The surface this nanobody covers is a patch of loops and neighbouring strands on a bacterial Cupin 2 conserved barrel domain protein.

Target: MNGFAALLENGSIMSQGREISTADIEWTPAAFPGVQLKHLLKAVDTDGRFSIHLVRVRDGHEIGDHAHATQHELHQVIEGFGLCVLSDREIDYAPGSCAVMPQGARHRVVAQGGDLHLLATFVPALL

Starting nanobody: QVQLVESGGGSVQAGGSLRLSCAASGRTLSNYWMAWFRQAPGKERENVAVIGPGGGGAYYAESVKGRFTISRDNAKNTVYLQMNSLKPEDTAVYYCAAFKEDDWFGGLIDLLDYWGQGTQVTVSS

In silico complex, binder last:
Amino acid sequence: MNGFAALLENGSIMSQGREISTADIEWTPAAFPGVQLKHLLKAVDTDGRFSIHLVRVRDGHEIGDHAHATQHELHQVIEGFGLCVLSDREIDYAPGSCAVMPQGARHRVVAQGGDLHLLATFVPALL
Amino acid sequence: QVQLVESGGGSVQAGGSLRLSCAASGRTLSNYWMAWFRQAPGKERENVAVIGPGGGGAYYAESVKGRFTISRDNAKNTVYLQMNSLKPEDTAVYYCAAFKEDDWFGGLIDLLDYWGQGTQVTVSS
Repeated sequence: MNGFAALLENGSIMSQGREISTADIEWTPAAFPGVQLKHLLKAVDTDGRFSIHLVRVRDGHEIGDHAHATQHELHQVIEGFGLCVLSDREIDYAPGSCAVMPQGARHRVVAQGGDLHLLATFVPALL
Repeated sequence: QVQLVESGGGSVQAGGSLRLSCAASGRTLSNYWMAWFRQAPGKERENVAVIGPGGGGAYYAESVKGRFTISRDNAKNTVYLQMNSLKPEDTAVYYCAAFKEDDWFGGLIDLLDYWGQGTQVTVSS
């Protein structure tokens, strides 16, 4: 396991005076096939102010077209390649790509040429 | 109170076809995303297909692309999964689920609005 995604999968979170190993946080399948999340920080950790999730999109899969009615979302690509499709543009995703999905903006995220890992940050917290 | 009831499961030989139905009652789900999940013995539940509201797109697990088709009939408040070219690996309990757009990240009960009770599909060699 080499790279920042692997470090986050096997790292730690300090919240409210306790340390949680991220290896003990399970991958949760999303409502889109081939998409899983680790919920790294939730509303309870941040007094509802933000949440952070490690997102994995398996090769050949995508996060389908959707929007978040009440959150801004930040994508930070940490491993792999893909495409973020907005209503009026496409953004090539590569390690180091950083993009904001404004509240209400419809978007779709496609893994290309391998699995795509990104950090998704929601303001305010998604869950 | 909303209920989702799956039907159409059964036993079939490899290469065969089945059509699953999921009928909703208690609320019209035309504005919801509808999904099929499956769980094989000893495995975690996985999402195999999802369809958006109002003729929105459909998305499939790579393992079932080209073989399974999700569709919906909003007048009957029903979602379908047509399963063709079935393989022994498709053996599982199949569950129907519904969710609002903001809940896409959850595949677990506490993140999705509604789940059915499941229907067994068994594919023999």

At the start, binder W104 in CDR3 lies against target A30, F32, I63 and H66, while Y59 in CDR2 covers target F32, E62 and G64. Numbering runs sequentially along each chain and follows no antibody scheme. All structures and outcomes here are computed, not measured. Each design adds mutations to the parent sequence, the best nanobody so far, and is discarded unless it improves on it.

K100L/F105M: good idea or bad idea for predicted binding?

Result: Good idea; predicted affinity rises, and this becomes the parent sequence. Binder F105 rests on target L37 and L126, and M105 keeps both while reaching target H53 and F122. Flexible methionine may fit this largely nonpolar patch better than a rigid ring. Position 100 makes no lasting contact before or after, but its contribution cannot be separated.

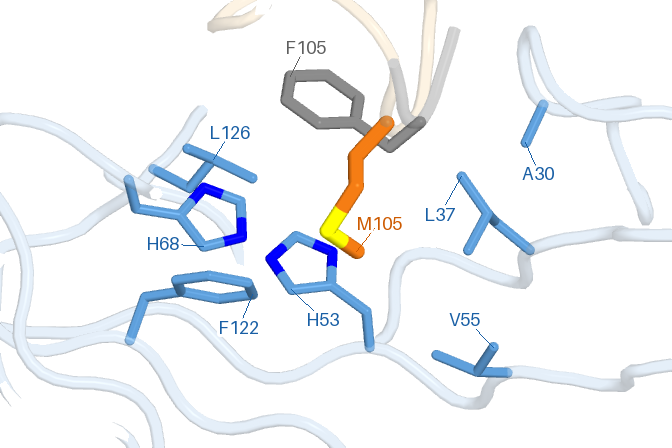
F105M near target L37, H53, F122 and L126, with the old side chain gray, the new one orange and target residues blue. These views use one predicted model apiece and draw its polar contacts as dashes; the text follows the consensus of the predictions, so the two can differ.

Does modelled binding get worse or better with Y59W/G106V?

Result: Much worse, most likely. Binder W59 still covers target F32, E62 and G64, but trades tyrosine's hydrogen bond to the target D65 backbone for one to E62. V106, like the glycine, only grazes the target. Binder V50 also loses target P33, and M105 loses target H53, suggesting that added bulk disturbs the fit.

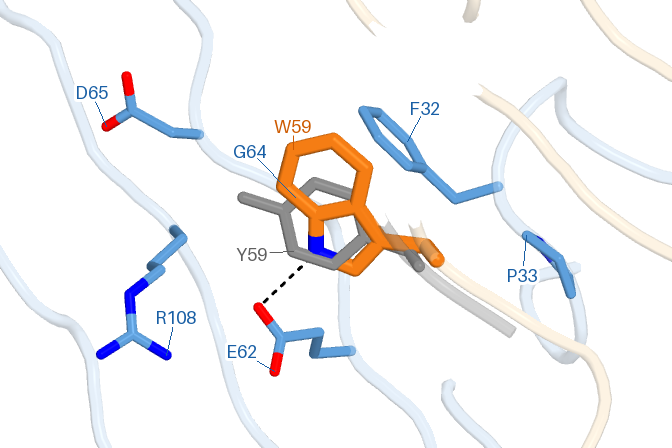
Y59W beside target F32, E62, G64 and D65.

Is F99Y/E101D/M105Q expected to increase affinity for the target?

Result: No; a large decrease is expected. Binder E101 lies against target H66, hydrogen-bonds to the A67 backbone and forms a salt bridge with R106. Aspartate, one carbon shorter, keeps none of this. Polar Q105 bonds to target H68 but leaves L37, H53 and F122, while position 99 stays on target A31. Either set of losses could explain the drop.

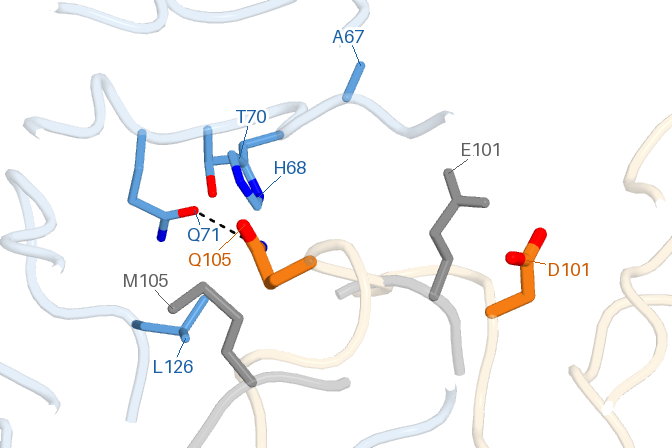
M105Q and E101D near target A67, H68 and L126, with the old binder laid onto the new pose.

Would F99Y/E101Y/M105Q be predicted to bind better or worse than the parent sequence?

Result: Far worse, by prediction. Binder Y99 keeps target A31 and Y101 keeps target H66, but glutamate's hydrogen bond and salt bridge are gone. Q105 gives up methionine's packing. The pose shifts, and binder W104 loses target A30, F32 and I63, so the damage appears to spread beyond the mutated sites.

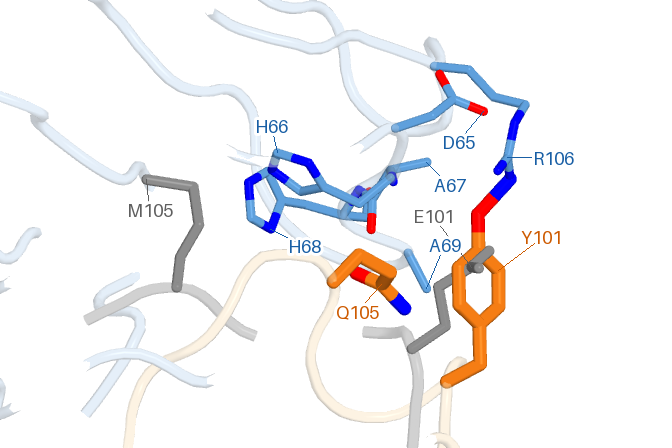
M105Q and E101Y near target H66, H68 and R106, with the old binder laid onto the new pose.

Is F99S/L111R a good or bad idea for predicted binding?

Result: A bad idea; predicted binding drops sharply. In the parent sequence, F99 sits on target A31 and L111 brushes target L127. The variant cannot be placed reliably, so its contacts are unknown. Swapping these hydrophobic side chains for a small polar one and a charged one may undermine CDR3's shape.

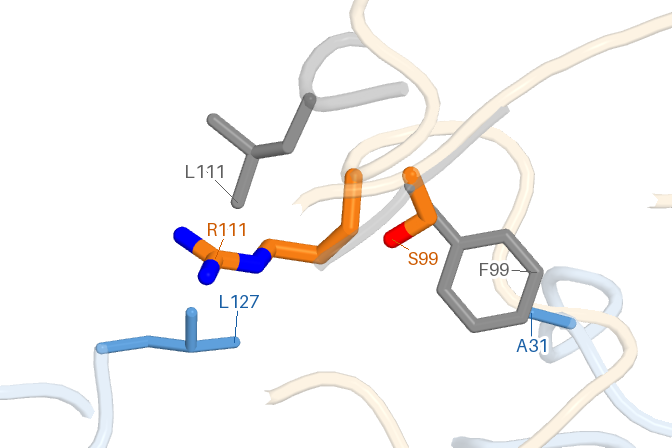
L111R and F99S near target A31 and L127, with the variant laid onto the earlier pose.

With Y59W/F99W/L108I, does computed binding get worse or better?

Result: Most likely far worse. Before mutation, binder Y59 bonds to the target D65 backbone, F99 rests on target A31 and L108 skims that same alanine. No dependable pose emerges afterward, so crowding by the larger tryptophans is only a guess.

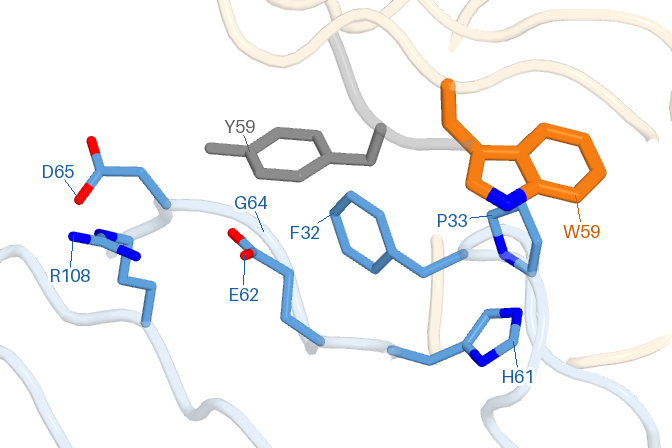
Y59W with target F32, E62, G64 and D65.

Should we expect F99L/E101D to increase affinity?

Result: No; a decrease is expected. Binder L99 retains the contact with target A31, but D101 only grazes target H66 and A67 and has no salt bridge to R106. Binder N47 and V50 gain contacts with target A30 and A31, respectively. Keeping the negative charge without glutamate's reach seems insufficient, though F99L may also carry a cost.

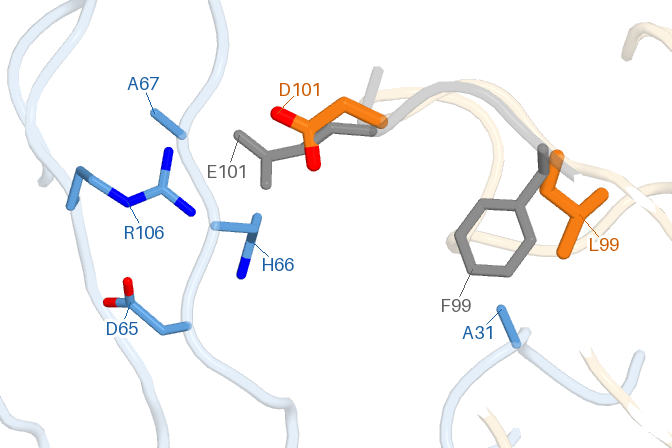
E101D and F99L near target A31, H66, A67 and R106.

Would F99L/D102E/G106F bind better or worse than the parent sequence in the model?

Result: Worse, as modelled. Binder F106 gains packing that glycine lacks, against target F32, L37, I63, H66 and H68, and L99 stays on target A31. But the pose shifts: E102 loses aspartate's bond to the target A69 backbone, and E101 loses its packing on target H66 and bond to A67. The new ring may win its place at the expense of established contacts.

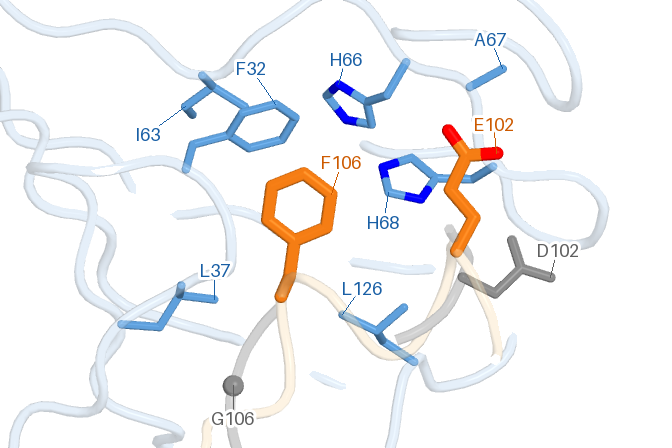
G106F and D102E near target F32, L37, H66 and H68, with the old binder laid onto the new pose.

Y59M/D102E/G106D: good or bad for predicted binding?

Result: Bad; predicted affinity falls steeply. Binder M59 preserves tyrosine's packing but has no hydroxyl for the target D65 backbone. E102 loses the bond to target A69, and D106 remains at the fringe of target L127. Binder L108 gains target T28, but the missing hydrogen bonds plausibly matter more.

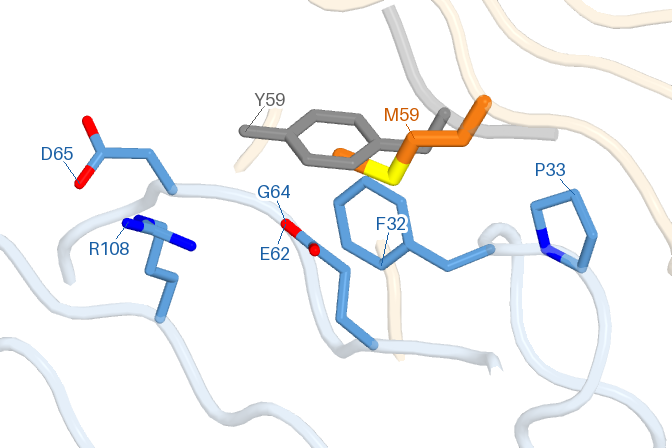
Y59M beside target F32, E62, G64 and D65.

Does G52L/I109V/L111N make modelled binding worse or better?

Result: Better, most likely, and all three mutations carry forward. Binder V109 settles on target P29, which isoleucine only brushes. L52 comes just within reach of target F32 and D65, while N111 gives up a glancing contact with target L127. Binder W33 gains target A31 and H66, and F37 gains target P29. This packing may outweigh the loss of V50's contact with target P33 and W104's hydrogen bond to target H66.

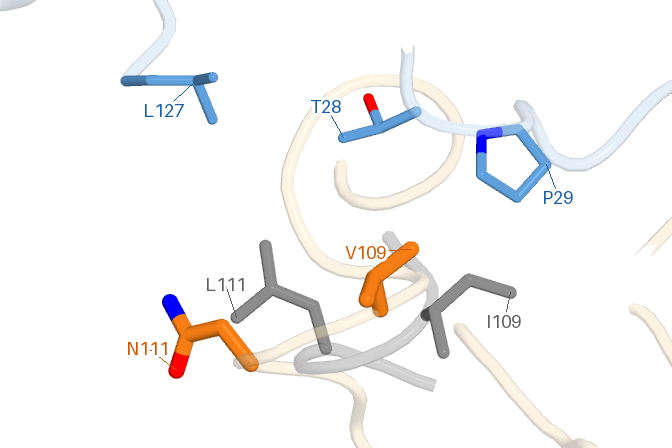
I109V and L111N with target T28, P29 and L127.

Is Y59W/E101D/M105F expected to raise affinity?

Result: No; a large fall is expected. The variant has no trustworthy pose from which to read contacts. M105F merely restores the starting residue, but the other mutations replace side chains that bond to target D65, A67 and R106. Disturbing these anchors together may be too much.

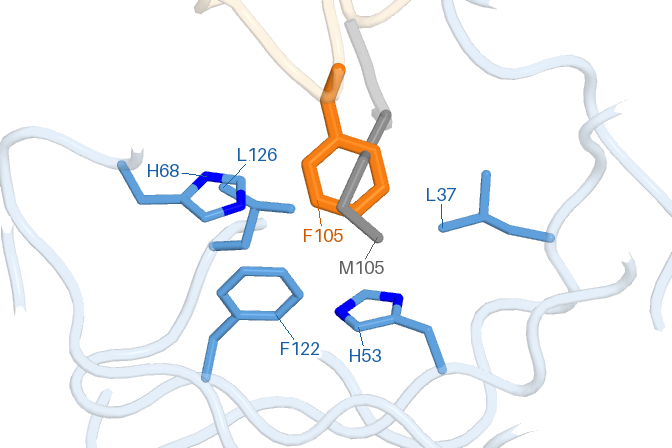
M105F near target L37, H53, F122 and L126.

Would V50N/W104Y/V109F be predicted to bind better or worse than the parent sequence?

Result: Much worse, by prediction. Binder Y104 keeps the backbone bond to target A31 and adds a hydrogen bond to H66, but loses tryptophan's packing on A30 and I63. N50 exchanges packing on target A31 and F32 for a bond to the A31 backbone, and F109 leaves target P29. New polar bonds seem a poor substitute for the nonpolar fit here.

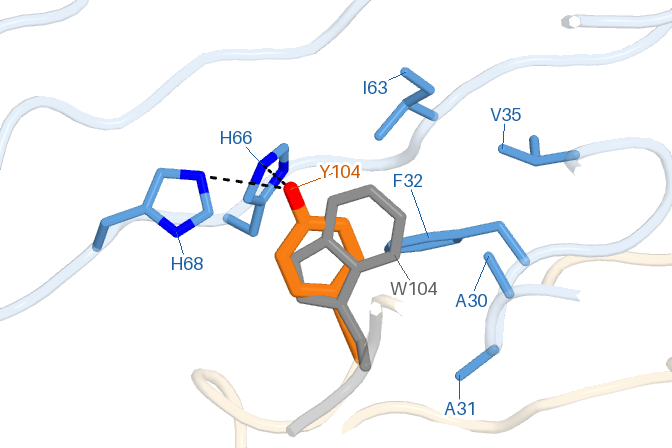
W104Y among target A30, A31, F32, I63 and H66.

V50A/F99T/V109F: good idea or bad idea for computed binding?

Result: Bad idea; computed binding drops a long way. The smaller A50 and T99 barely reach target A31, position 50 loses target F32, and F109 again fails to hold target P29. Although binder Y59 gains target P33, the grip on this loop appears to loosen.

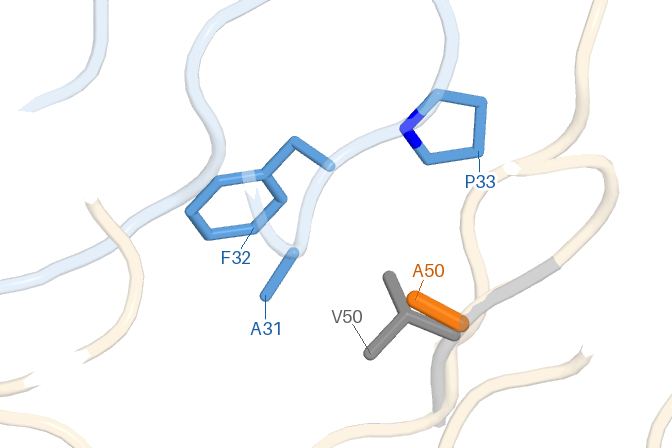
V50A beside target A31, F32 and P33.

Does predicted binding get worse or better with P53G/G107V/D110S?

Result: Most likely better, and this becomes the parent sequence. Binder V107 rests on target A31, where glycine makes no stable contact. Positions 53 and 110 have no lasting contact either way. Binder L52 now presses on target F32 and D102 bonds to the target A69 backbone, although binder E44 approaches the like-charged target E26. Fuller packing is a plausible cause, but no mutation is tested alone.

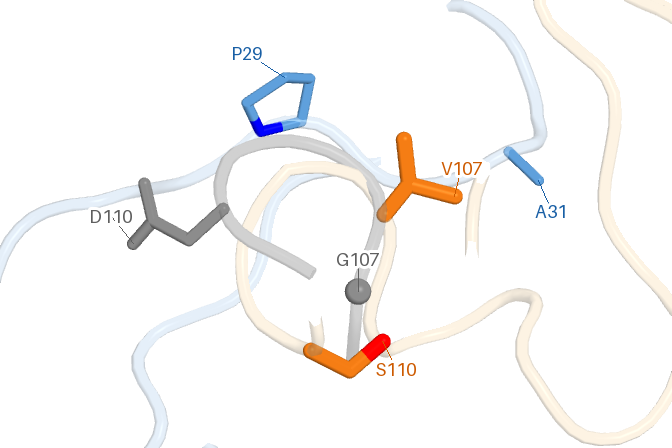
G107V and D110S with target P29 and A31.

Is an increase in affinity expected from E101Q/V107W?

Result: No; a decrease is expected. Binder Q101 has glutamate's length without its charge, and loses target H66, A67 and R106. W107 loses target A31, perhaps because it is too large for valine's place. Together with the aspartate designs, this suggests that position 101 needs both reach and charge.

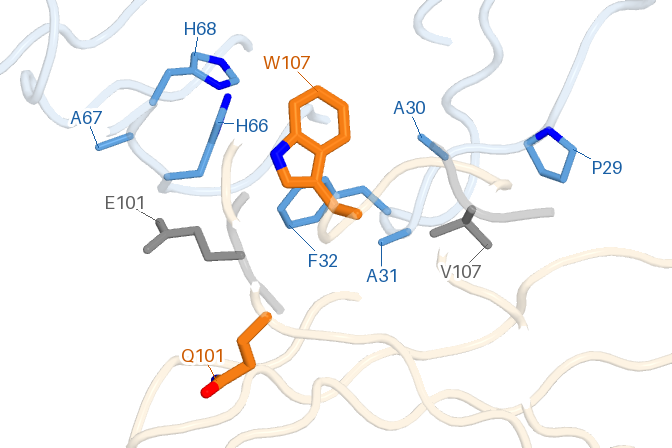
E101Q and V107W near target A31, F32, H66 and A67.

In the model, would V50T/Y59L/D102F bind better or worse than the parent sequence?

Result: Worse, as modelled. Binder L59 lies on target F32, P33 and E62 but loses G64 and the D65 backbone bond. F102 loses the bond to target A69 and only skims L126. T50 adds a bond to the target A31 backbone while leaving F32. Nonpolar side chains at 59 and 102 cannot hydrogen-bond, which may explain part of the decline.

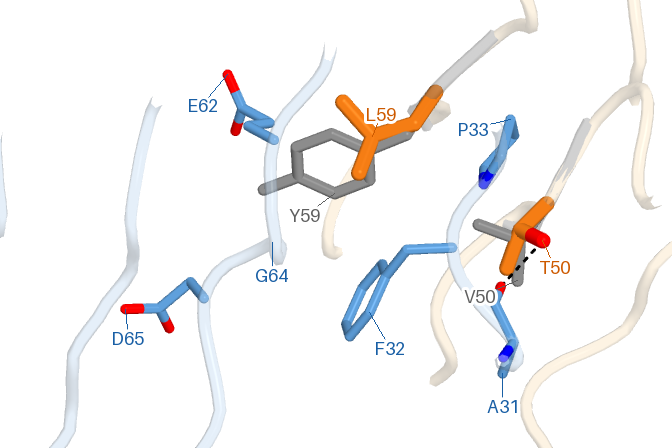
Y59L and V50T near target A31, F32, P33, E62 and D65.

Is W104L/V109Y expected to increase affinity for the target?

Result: No; affinity is expected to fall. Binder L104 retains the backbone bond to target A31 but loses A30, I63 and H68, and neighbouring M105 loses target H53 and F122. V109 sits on target T28 and H39 in this parent; Y109 keeps H39, reaches target L127 and bonds to target K42. These gains apparently cannot replace the broad tryptophan ring.

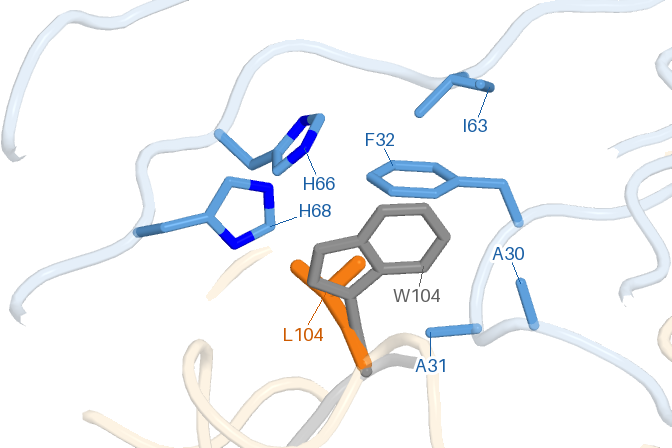
W104L among target A30, A31, F32, I63, H66 and H68.

The best design overall combines K100L/F105M, G52L/I109V/L111N and P53G/G107V/D110S. It is predicted to bind far better than the start, with a confidently modelled interface.

Final nanobody: QVQLVESGGGSVQAGGSLRLSCAASGRTLSNYWMAWFRQAPGKERENVAVILGGGGGAYYAESVKGRFTISRDNAKNTVYLQMNSLKPEDTAVYYCAAFLEDDWMGVLVSNLDYWGQGTQVTVSS

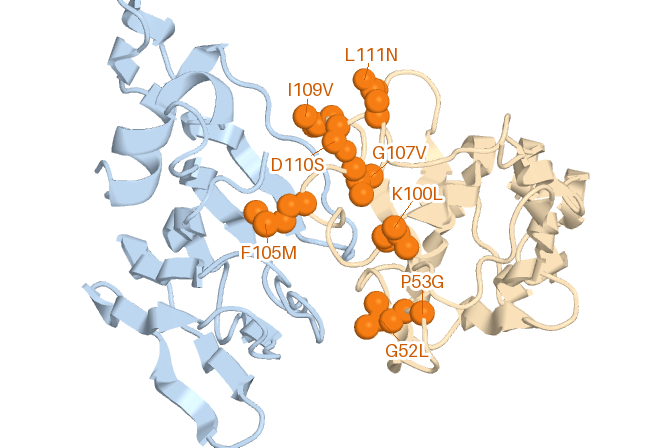
The final complex, with the target pale blue, the binder pale orange and side chains that differ from the start as orange spheres.

The predictions favor a binder that packs closely around the target loop from T28 to P33. Binder W104 supplies a broad aromatic surface, supported by W33 and F99, with modest aliphatic side chains at 50, 52, 107 and 109. Flexible, nonpolar M105 suits the patch formed by target L37, H53, F122 and L126.

Around this core, they favor polar groups with the proper reach: binder Y59 for the target D65 backbone, E101 for target A67 and R106, and D102 for the target A69 backbone. Because mutations come in groups, each preference is an inference. The predictions argue against shortening or neutralizing E101, replacing Y59 or F99, shrinking W104, making 50 or 105 polar, and putting aromatic bulk at 106, 107 or 109.